Q: The target is a putative addiction module antidote protein from Bdellovibrionales: MAKGAEFKKYLSNKLLDPKFAAEYIVSAIEENDSDFLNQALGDVVKAHGIADLAEETGIARQAIYAMTSKKGNPTLQNINKILNAIGLEITIKAKKSAS

The starting design is a 68-residue minibinder: SEEDEEIIRLLEEFMLEMIENGEFRTSHRFNAFLKVLAKELGGPAQAALERLRRRWEELMARERARRR

The predicted pose of the binder on its target:
């Protein structure tokens, strides 16, 4: 059996935990790679169910697919709607050296 | 714990399968997953996962050099 399928299943199960999902997304942000960030968001939305998220947020299923693809360009508004639907919120912190 | 050890074994087997098959598309996601899981599990499992993640990065660097 391909171990890639087992990993993907385990990853999806972990991403149902909001705390894990938040840290996973933050890790992608820290890499400064927009393709990776889009893919990480895609992992999270797939784990939670795109149909359910579309219904809750009012965002079309096709738009959710497109914005989380490698070349997607999600708006901040749509990212915020999706994250709120899965129990997450965006916060902003000042950098210590800037304060 | 016994559950933690099973998970670490699964991730090691997946890593070896990716290397054997030349699959590198998931490299960043696998690395990110290991980092977050290590922080979540803590204790001996954290150390084992950090070692696995470091081994993964080293093997990916070697593979990129070899493909030149």
């Amino acid at each position: 059996m391909a171990k890639g399928a087992e990993f993907k299943k385990y990853l999806s199960n972990k991403l149902l935990d909001p705390k894990f999902a938040a840290e996973y997304i933050v890790s992608a942000i820290e890499e400064n790679d927009s393709d990776f960030l889009n893919q990480a968001l895609g992992d999270v939305v797939k784990a939670h169910g795109i149909a359910d998220l579309a219904e809750e947020t009012g965002i079309a299923r096709q738009a959710i697919y497109a914005m989380t693809s490698k070349k997607g360009n999600p708006t901040l508004q749509n990212i915020n709607k999706i994250l709120n639907a899965i129990g997450l919120e965006i916060t902003i912190k000042a950098k210590k050296s800037a304060s | 714990s016994e559950e933690d050890e099973e998970i670490i074994r699964l991730l090691e087997e997946f890593m070896l399968e990716m290397i054997e098959n030349g699959e590198f598309r998931t490299s960043h996601r696998f690395n990110a997953f290991l980092k977050v899981l290590a922080k979540e599990l803590g204790g001996p499992a954290q150390a084992a996962l950090e070692r696995l993640r470091r081994r993964w990065e080293e093997l990916m660097a070697r593979e990129r050099a070899r493909r030149r």

What does the site look like?

A: It is mostly helical. Target Phe7, Tyr10, Leu11, Phe20, Tyr24 and Phe36 offer a hydrophobic surface, bordered by charged residues such as Lys3, Glu6, Lys14 and Asp43. The binder meets it with its first two helices. Every structure and binding outcome here comes from computation, not measurement.

Q: What happens with Ile7Thr and Ala32Gly in the binder?

A: Ile7, in helix 1, rests against target Tyr10, and Ala32, in helix 2, against target Tyr24 and Phe36. The pair is predicted to be very harmful. The mutant cannot be placed reliably, so its contacts are unknown. Both substitutions remove nonpolar surface and lower helix propensity, so either could be responsible.

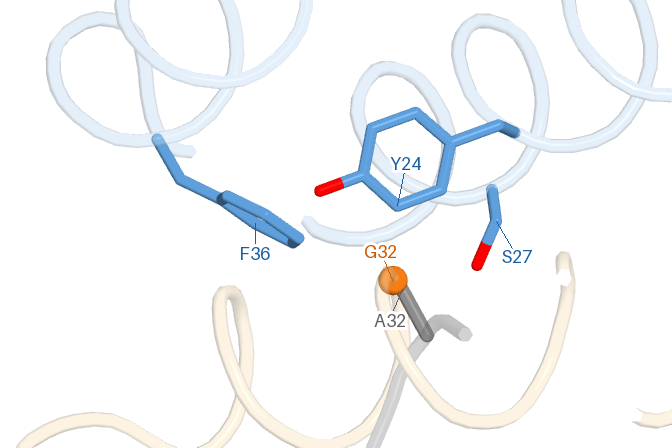
Ala32Gly, overlaid on the earlier pose near target Tyr24, Ser27 and Phe36, with the old side chain gray, the new residue orange and target residues blue. Throughout, dashed lines are the polar contacts of just the one model drawn; the text goes by what most predictions agree on, which may be fewer bonds.

Q: What about Ile7Leu with His28Arg?

A: Ile7 touches target Tyr10, while His28, in helix 2, lies against target Phe36. This mutant is predicted to be harmless but no better, so the starting design remains the current lead. Leu7 keeps its contact, and Arg28 adds salt bridges to target Glu31 and Asp33. Such bridges may barely repay the cost of shedding water.

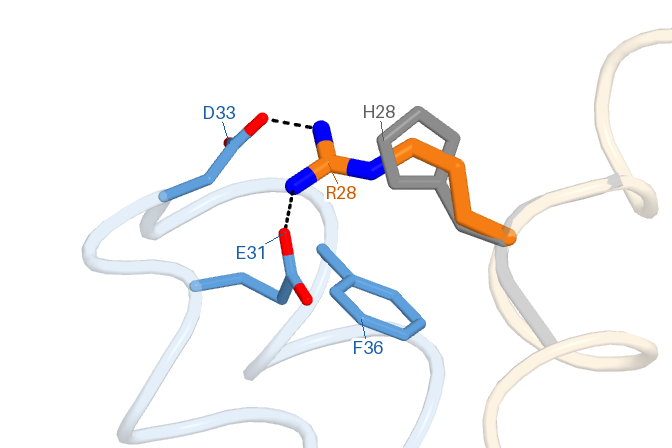
His28Arg beside target Glu31, Asp33 and Phe36.

Q: How does Leu10Arg with Phe33Tyr fare?

A: Leu10, in helix 1, meets target Glu6. Phe33, in helix 2, sits among target Phe7, Tyr10, Leu11, Lys14 and Phe20. The combination is predicted to be helpful and becomes the current lead. Arg10 forms a salt bridge with target Glu6 and leans on target Tyr10, while Tyr33 keeps the old ring's neighbours. Binder Glu13 loses its bridge to target Lys3. Matching charges while preserving the aromatic fit plausibly helps, though neither substitution can be credited alone.

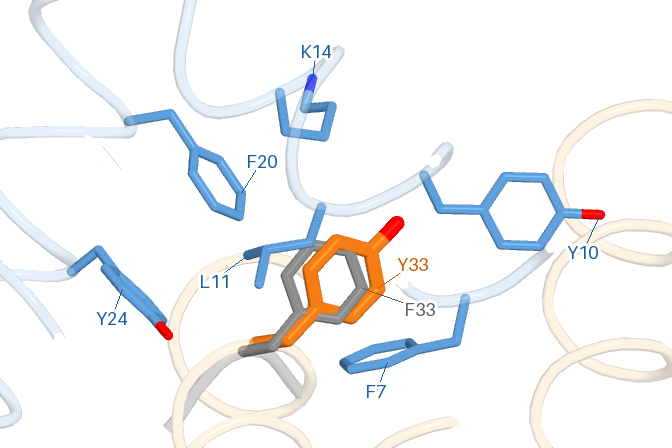
Phe33Tyr among target Phe7, Tyr10, Leu11, Lys14, Phe20 and Tyr24.

Q: And Arg10Gln with Phe30Gly?

A: Arg10 holds that bridge to target Glu6, and Phe30, in helix 2, contacts target Phe7. The change is predicted to be very harmful, and no trustworthy model of the complex emerges. Glutamine lacks the charge, while glycine removes a ring and may loosen the helix. Either loss could matter.

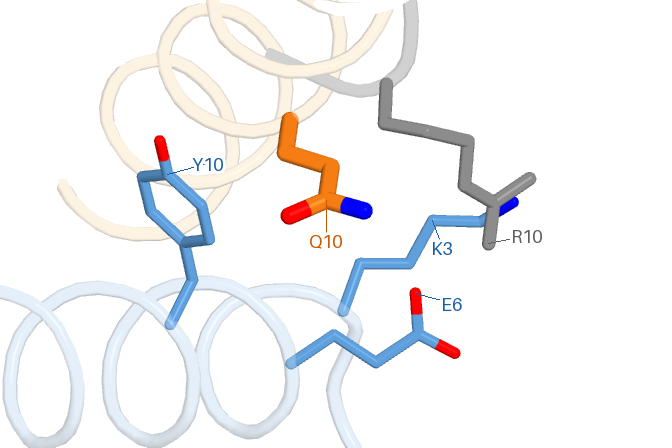
Arg10Gln near target Lys3, Glu6 and Tyr10.

Q: What do Met18Phe and Thr26Leu do?

A: Met18, in helix 1, has no consistent partner on the target, and Thr26, in helix 2, only grazes target Lys8. Together the substitutions are predicted to be helpful, and both join the current lead. Phe18 reaches target Lys3, Gly4 and Phe7, and Leu26 meets target Gly4 and Lys8. The likely gain is extra nonpolar packing from previously underused positions.

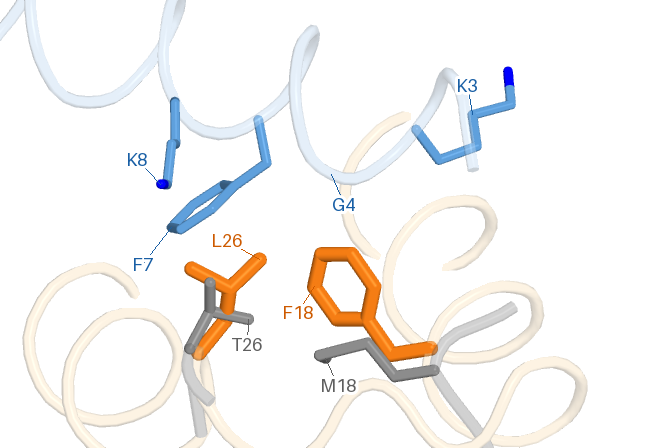
Met18Phe and Thr26Leu with target Lys3, Gly4, Phe7 and Lys8.

Q: How about Arg29His with Tyr33Phe?

A: Arg29, in helix 2, touches target Leu11 and pairs with target Asp43, while Tyr33 occupies the hydrophobic cluster. This mutant is predicted to be harmful. His29 contacts only target Phe36, and Phe33 keeps the cluster except for target Tyr10. The lost salt bridge, the altered ring fit or both may explain it.

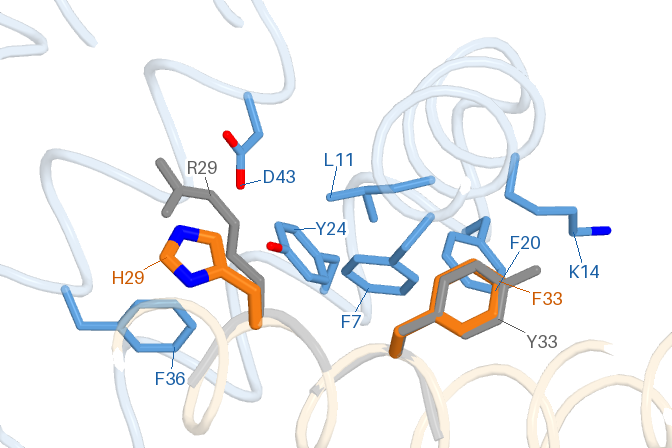
Tyr33Phe and Arg29His with target Phe7, Leu11, Phe20, Phe36 and Asp43.

Q: What comes of Arg29Asn with Ala32Leu?

A: Arg29 bridges to target Asp43, and Ala32 faces target Tyr24 and Phe36. The pair is predicted to be harmful. Asn29 hydrogen-bonds to target Asp43, Leu32 additionally reaches target Ser27 and Ala28, and binder Asn31 loses a hydrogen bond to target Glu31. Leucine may be too bulky where the helices approach closely, although its effect is not isolated.

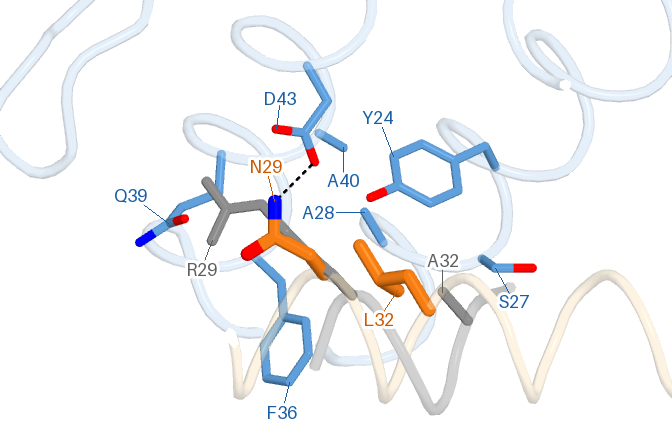
Arg29Asn and Ala32Leu with target Tyr24, Ser27, Ala28, Phe36 and Asp43.

Q: And Phe14Tyr with Ala32Trp?

A: Phe14, in helix 1, lies against target Lys3, Glu6, Phe7 and Tyr10, and Ala32 against target Tyr24 and Phe36. This is predicted to be very harmful. Tyr14 adds a hydrogen bond to target Glu6. Trp32 spreads over more of the target and hydrogen-bonds to its Glu31, while binder Leu37 loses target Phe20. The added contacts do not explain the decline, but tryptophan may wedge helix 2 out of position.

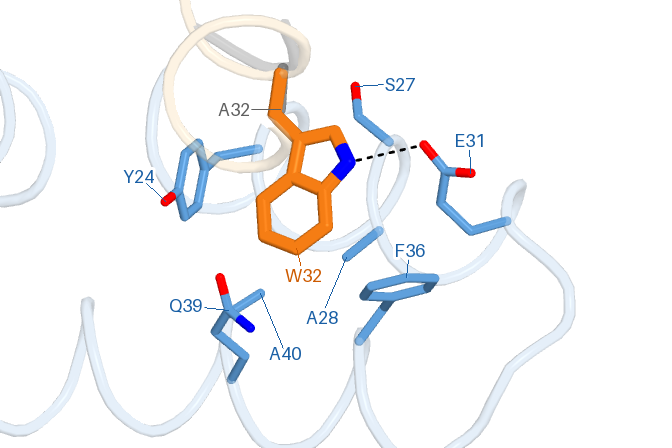
Ala32Trp among target Tyr24, Ser27, Glu31, Phe36 and Gln39.

Q: What about Phe14Ile with Glu17Asp?

A: Phe14 has those same neighbours, and Glu17, a turn further along, touches target Lys3. The mutant is predicted to be helpful and takes over as the current lead. Both new residues keep their predecessors' partners. Elsewhere, binder Arg29 gains target Phe7 and binder Leu26 loses target Gly4. Smaller side chains might let the helices settle better, but the contacts give no clear explanation.

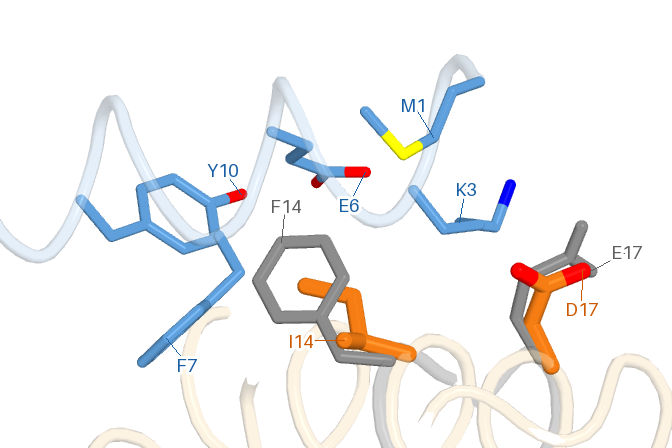
Phe14Ile and Glu17Asp beside target Lys3, Glu6, Phe7 and Tyr10.

Q: How does Arg29Ala with Gln46Gly compare?

A: Arg29 contacts target Phe7, Leu11 and Asp43, whereas Gln46, in helix 3, makes no lasting contact. The pair is predicted to be harmless, without displacing the current lead. Ala29 retains only target Phe7, and Gly46 stays off the interface. This suggests that the salt bridge to target Asp43 is dispensable here.

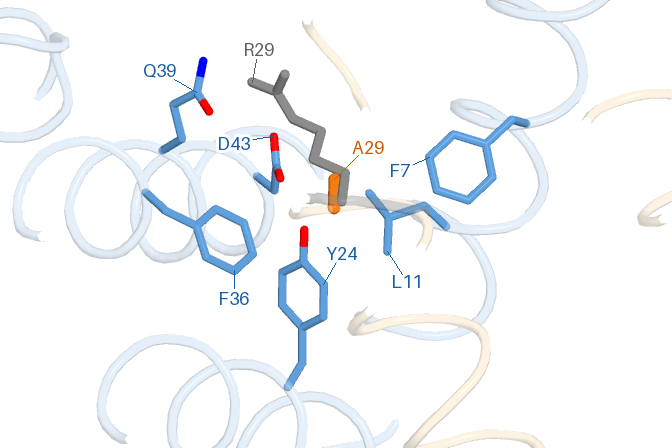
Arg29Ala near target Phe7, Leu11 and Asp43.

Q: What happens with Val36Asn and Glu40Asp?

A: In helix 2, Val36 touches target Phe20 and Glu23, and Glu40 pairs with target Lys14 close to the negatively charged target Asp17. The substitutions are predicted to be neutral and are not kept. Asn36 adds a hydrogen bond to target Ser27. Asp40 touches target Phe20 and retains both the attraction and the repulsion, so the charge balance probably changes little.

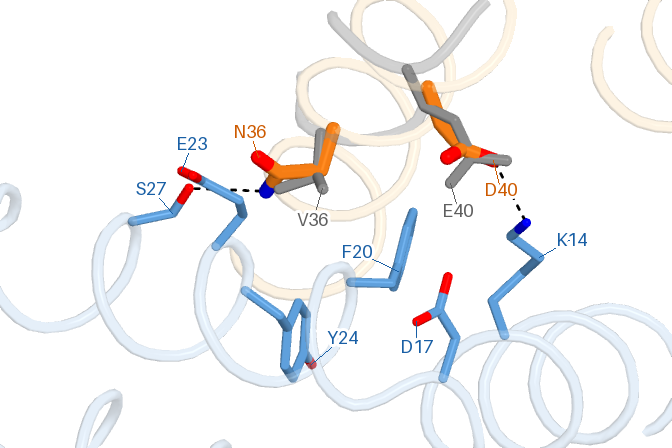
Val36Asn and Glu40Asp with target Lys14, Asp17, Phe20, Glu23 and Ser27.

Q: And Glu13Asp with Arg29Gln?

A: Glu13, in helix 1, just brushes target Lys3, and Arg29 spans target Phe7, Leu11 and Asp43. This is predicted to be harmless, and the current lead stands. Asp13 remains marginal. Gln29 meets target Phe7 and Phe36 and hydrogen-bonds to target Gln39, again suggesting that this position can do without a charge.

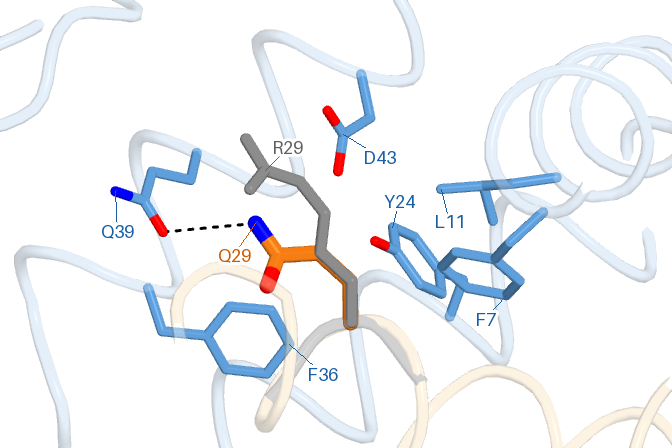
Arg29Gln with target Phe7, Phe36, Gln39 and Asp43.

Q: What do Ile7Tyr and Asp17Glu do?

A: Ile7 rests on target Tyr10 and Asp17 on target Lys3. The mutant is predicted to be harmful. Both contacts persist, and binder Arg29 loses target Leu11, as it also does in harmless mutants. Extra bulk on helix 1 may fit poorly, but the contacts leave the cause open.

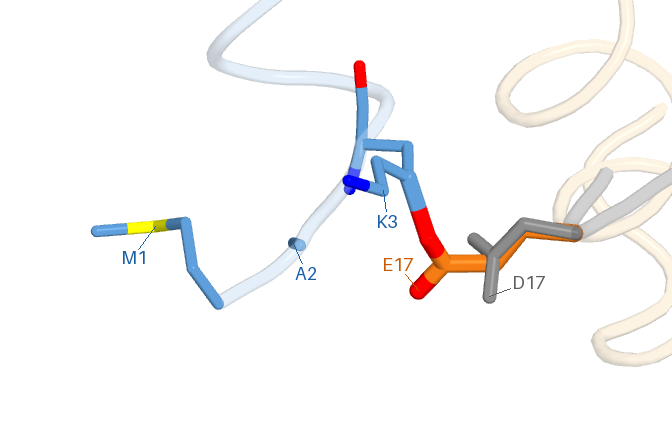
Asp17Glu near target Met1, Ala2 and Lys3.

Q: How about Asp17Ser with Leu37Trp?

A: Asp17 touches target Lys3, and Leu37, in helix 2, touches target Phe20. The pair is predicted to be neutral and is not carried forward. Ser17 keeps its partner, Trp37 shifts to target Lys14, and binder Phe18 loses target Phe7. Packing tryptophan along lysine's carbon chain may offset the losses.

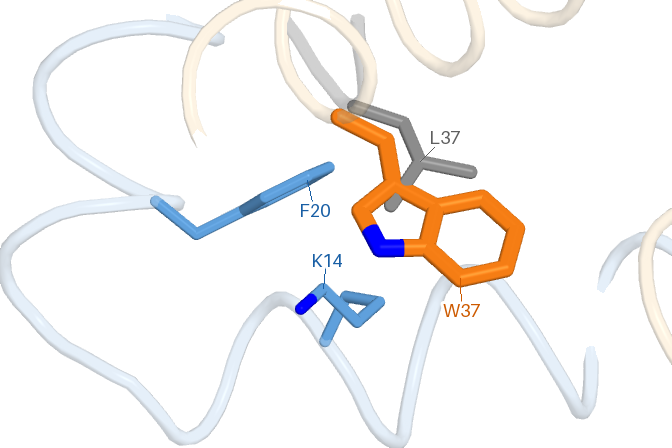
Leu37Trp beside target Lys14 and Phe20.

Q: What comes of Arg29Lys with Lys35Met?

A: Both helix 2 residues form salt bridges, Arg29 to target Asp43 and Lys35 to target Glu30. The change is predicted to be harmless, leaving the current lead in place. Lys29 preserves its bridge, while Met35 only skims target Ser27. The bridge to target Glu30 apparently contributes little.

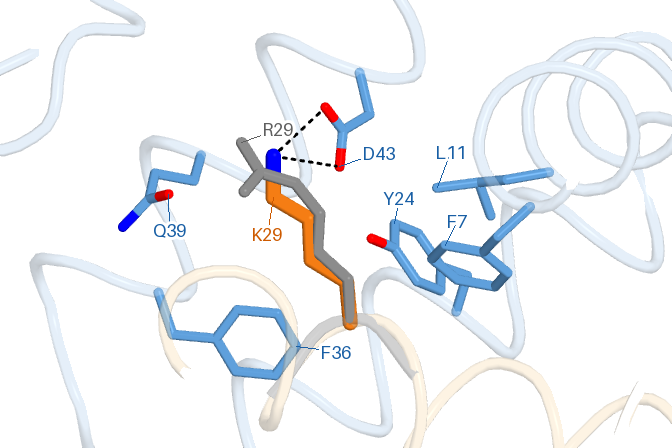
Arg29Lys with target Phe7, Gln39 and Asp43.

Q: And Phe30Met with Tyr33Ile?

A: Phe30 contacts target Phe7, and Tyr33 nestles among target Phe7, Tyr10, Leu11, Lys14 and Phe20. This mutant is predicted to be very harmful. Met30 keeps its partner, but Ile33 loses target Lys14, and binder Ile7 and Ile14 both lose target Tyr10. Aliphatic chains probably fill this aromatic region less well than rings do, though the blame cannot be divided between them.

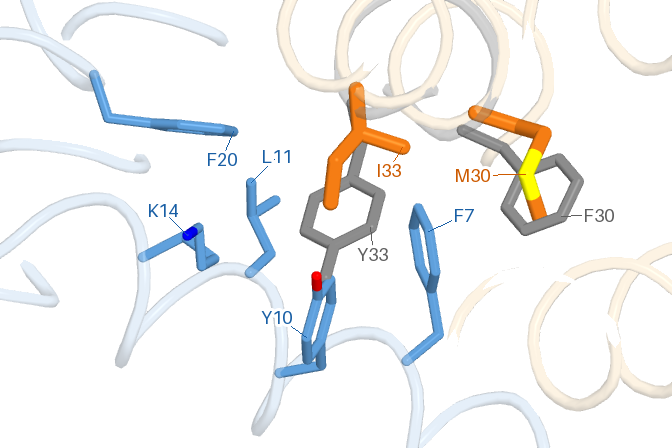
Tyr33Ile and Phe30Met among target Phe7, Tyr10, Leu11, Lys14 and Phe20.

Q: What about Ile7Leu with Lys39Ser?

A: Ile7 meets target Tyr10, and Lys39, in helix 2, bridges to target Glu23. The pair is predicted to be harmless, with no gain to carry forward. Leu7 keeps the ring contact, while Ser39 hardly reaches its partner. This salt bridge, too, seems optional.

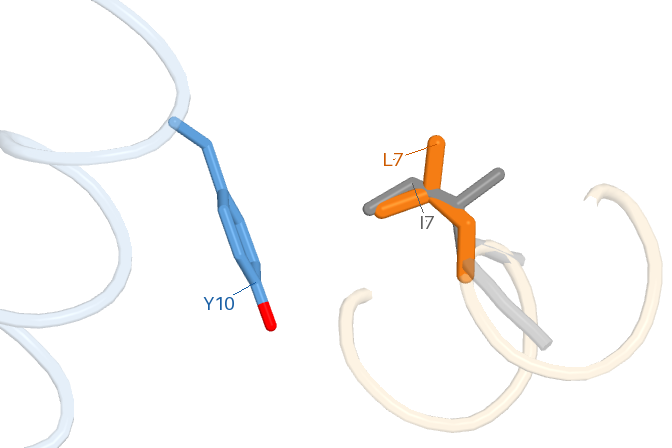
Ile7Leu beside target Tyr10.

Q: Which design comes out best overall?

A: The current lead, carrying Leu10Arg, Phe14Ile, Glu17Asp, Met18Phe, Thr26Leu and Phe33Tyr. It is predicted to be far better than the start, with a confidently modelled interface.

Its sequence is: SEEDEEIIRRLEEIMLDFIENGEFRLSHRFNAYLKVLAKELGGPAQAALERLRRRWEELMARERARRR

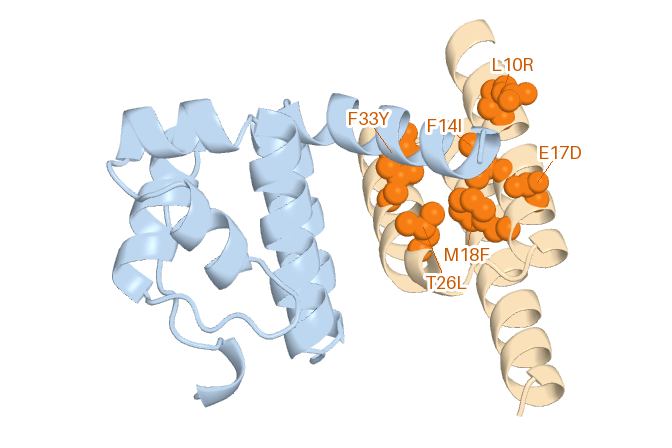
The whole final complex, with the target pale blue, the binder pale orange and side chains that differ from the start as orange spheres.

Q: So what does this target want from a binder?

A: Because substitutions come in pairs, preferences at single positions are inferences. The predictions favor an aromatic centre, with binder Phe30 and Tyr33 against the hydrophobic patch around target Phe7, extended by nonpolar Phe18 and Leu26. Along binder helix 1, they favor isoleucine or leucine at 7, arginine at 10 facing target Glu6, and the compact pairing of Ile14 with a short residue at 17. Binder position 32 does best as alanine against target Tyr24 and Phe36.

Binder position 29 tolerates alanine, glutamine or lysine, and the salt bridges from 35 and 39 appear expendable. The predictions disfavor designs that strip the central rings, put glycine in the contact face of helix 2, or crowd position 32, even when the larger residue adds contacts.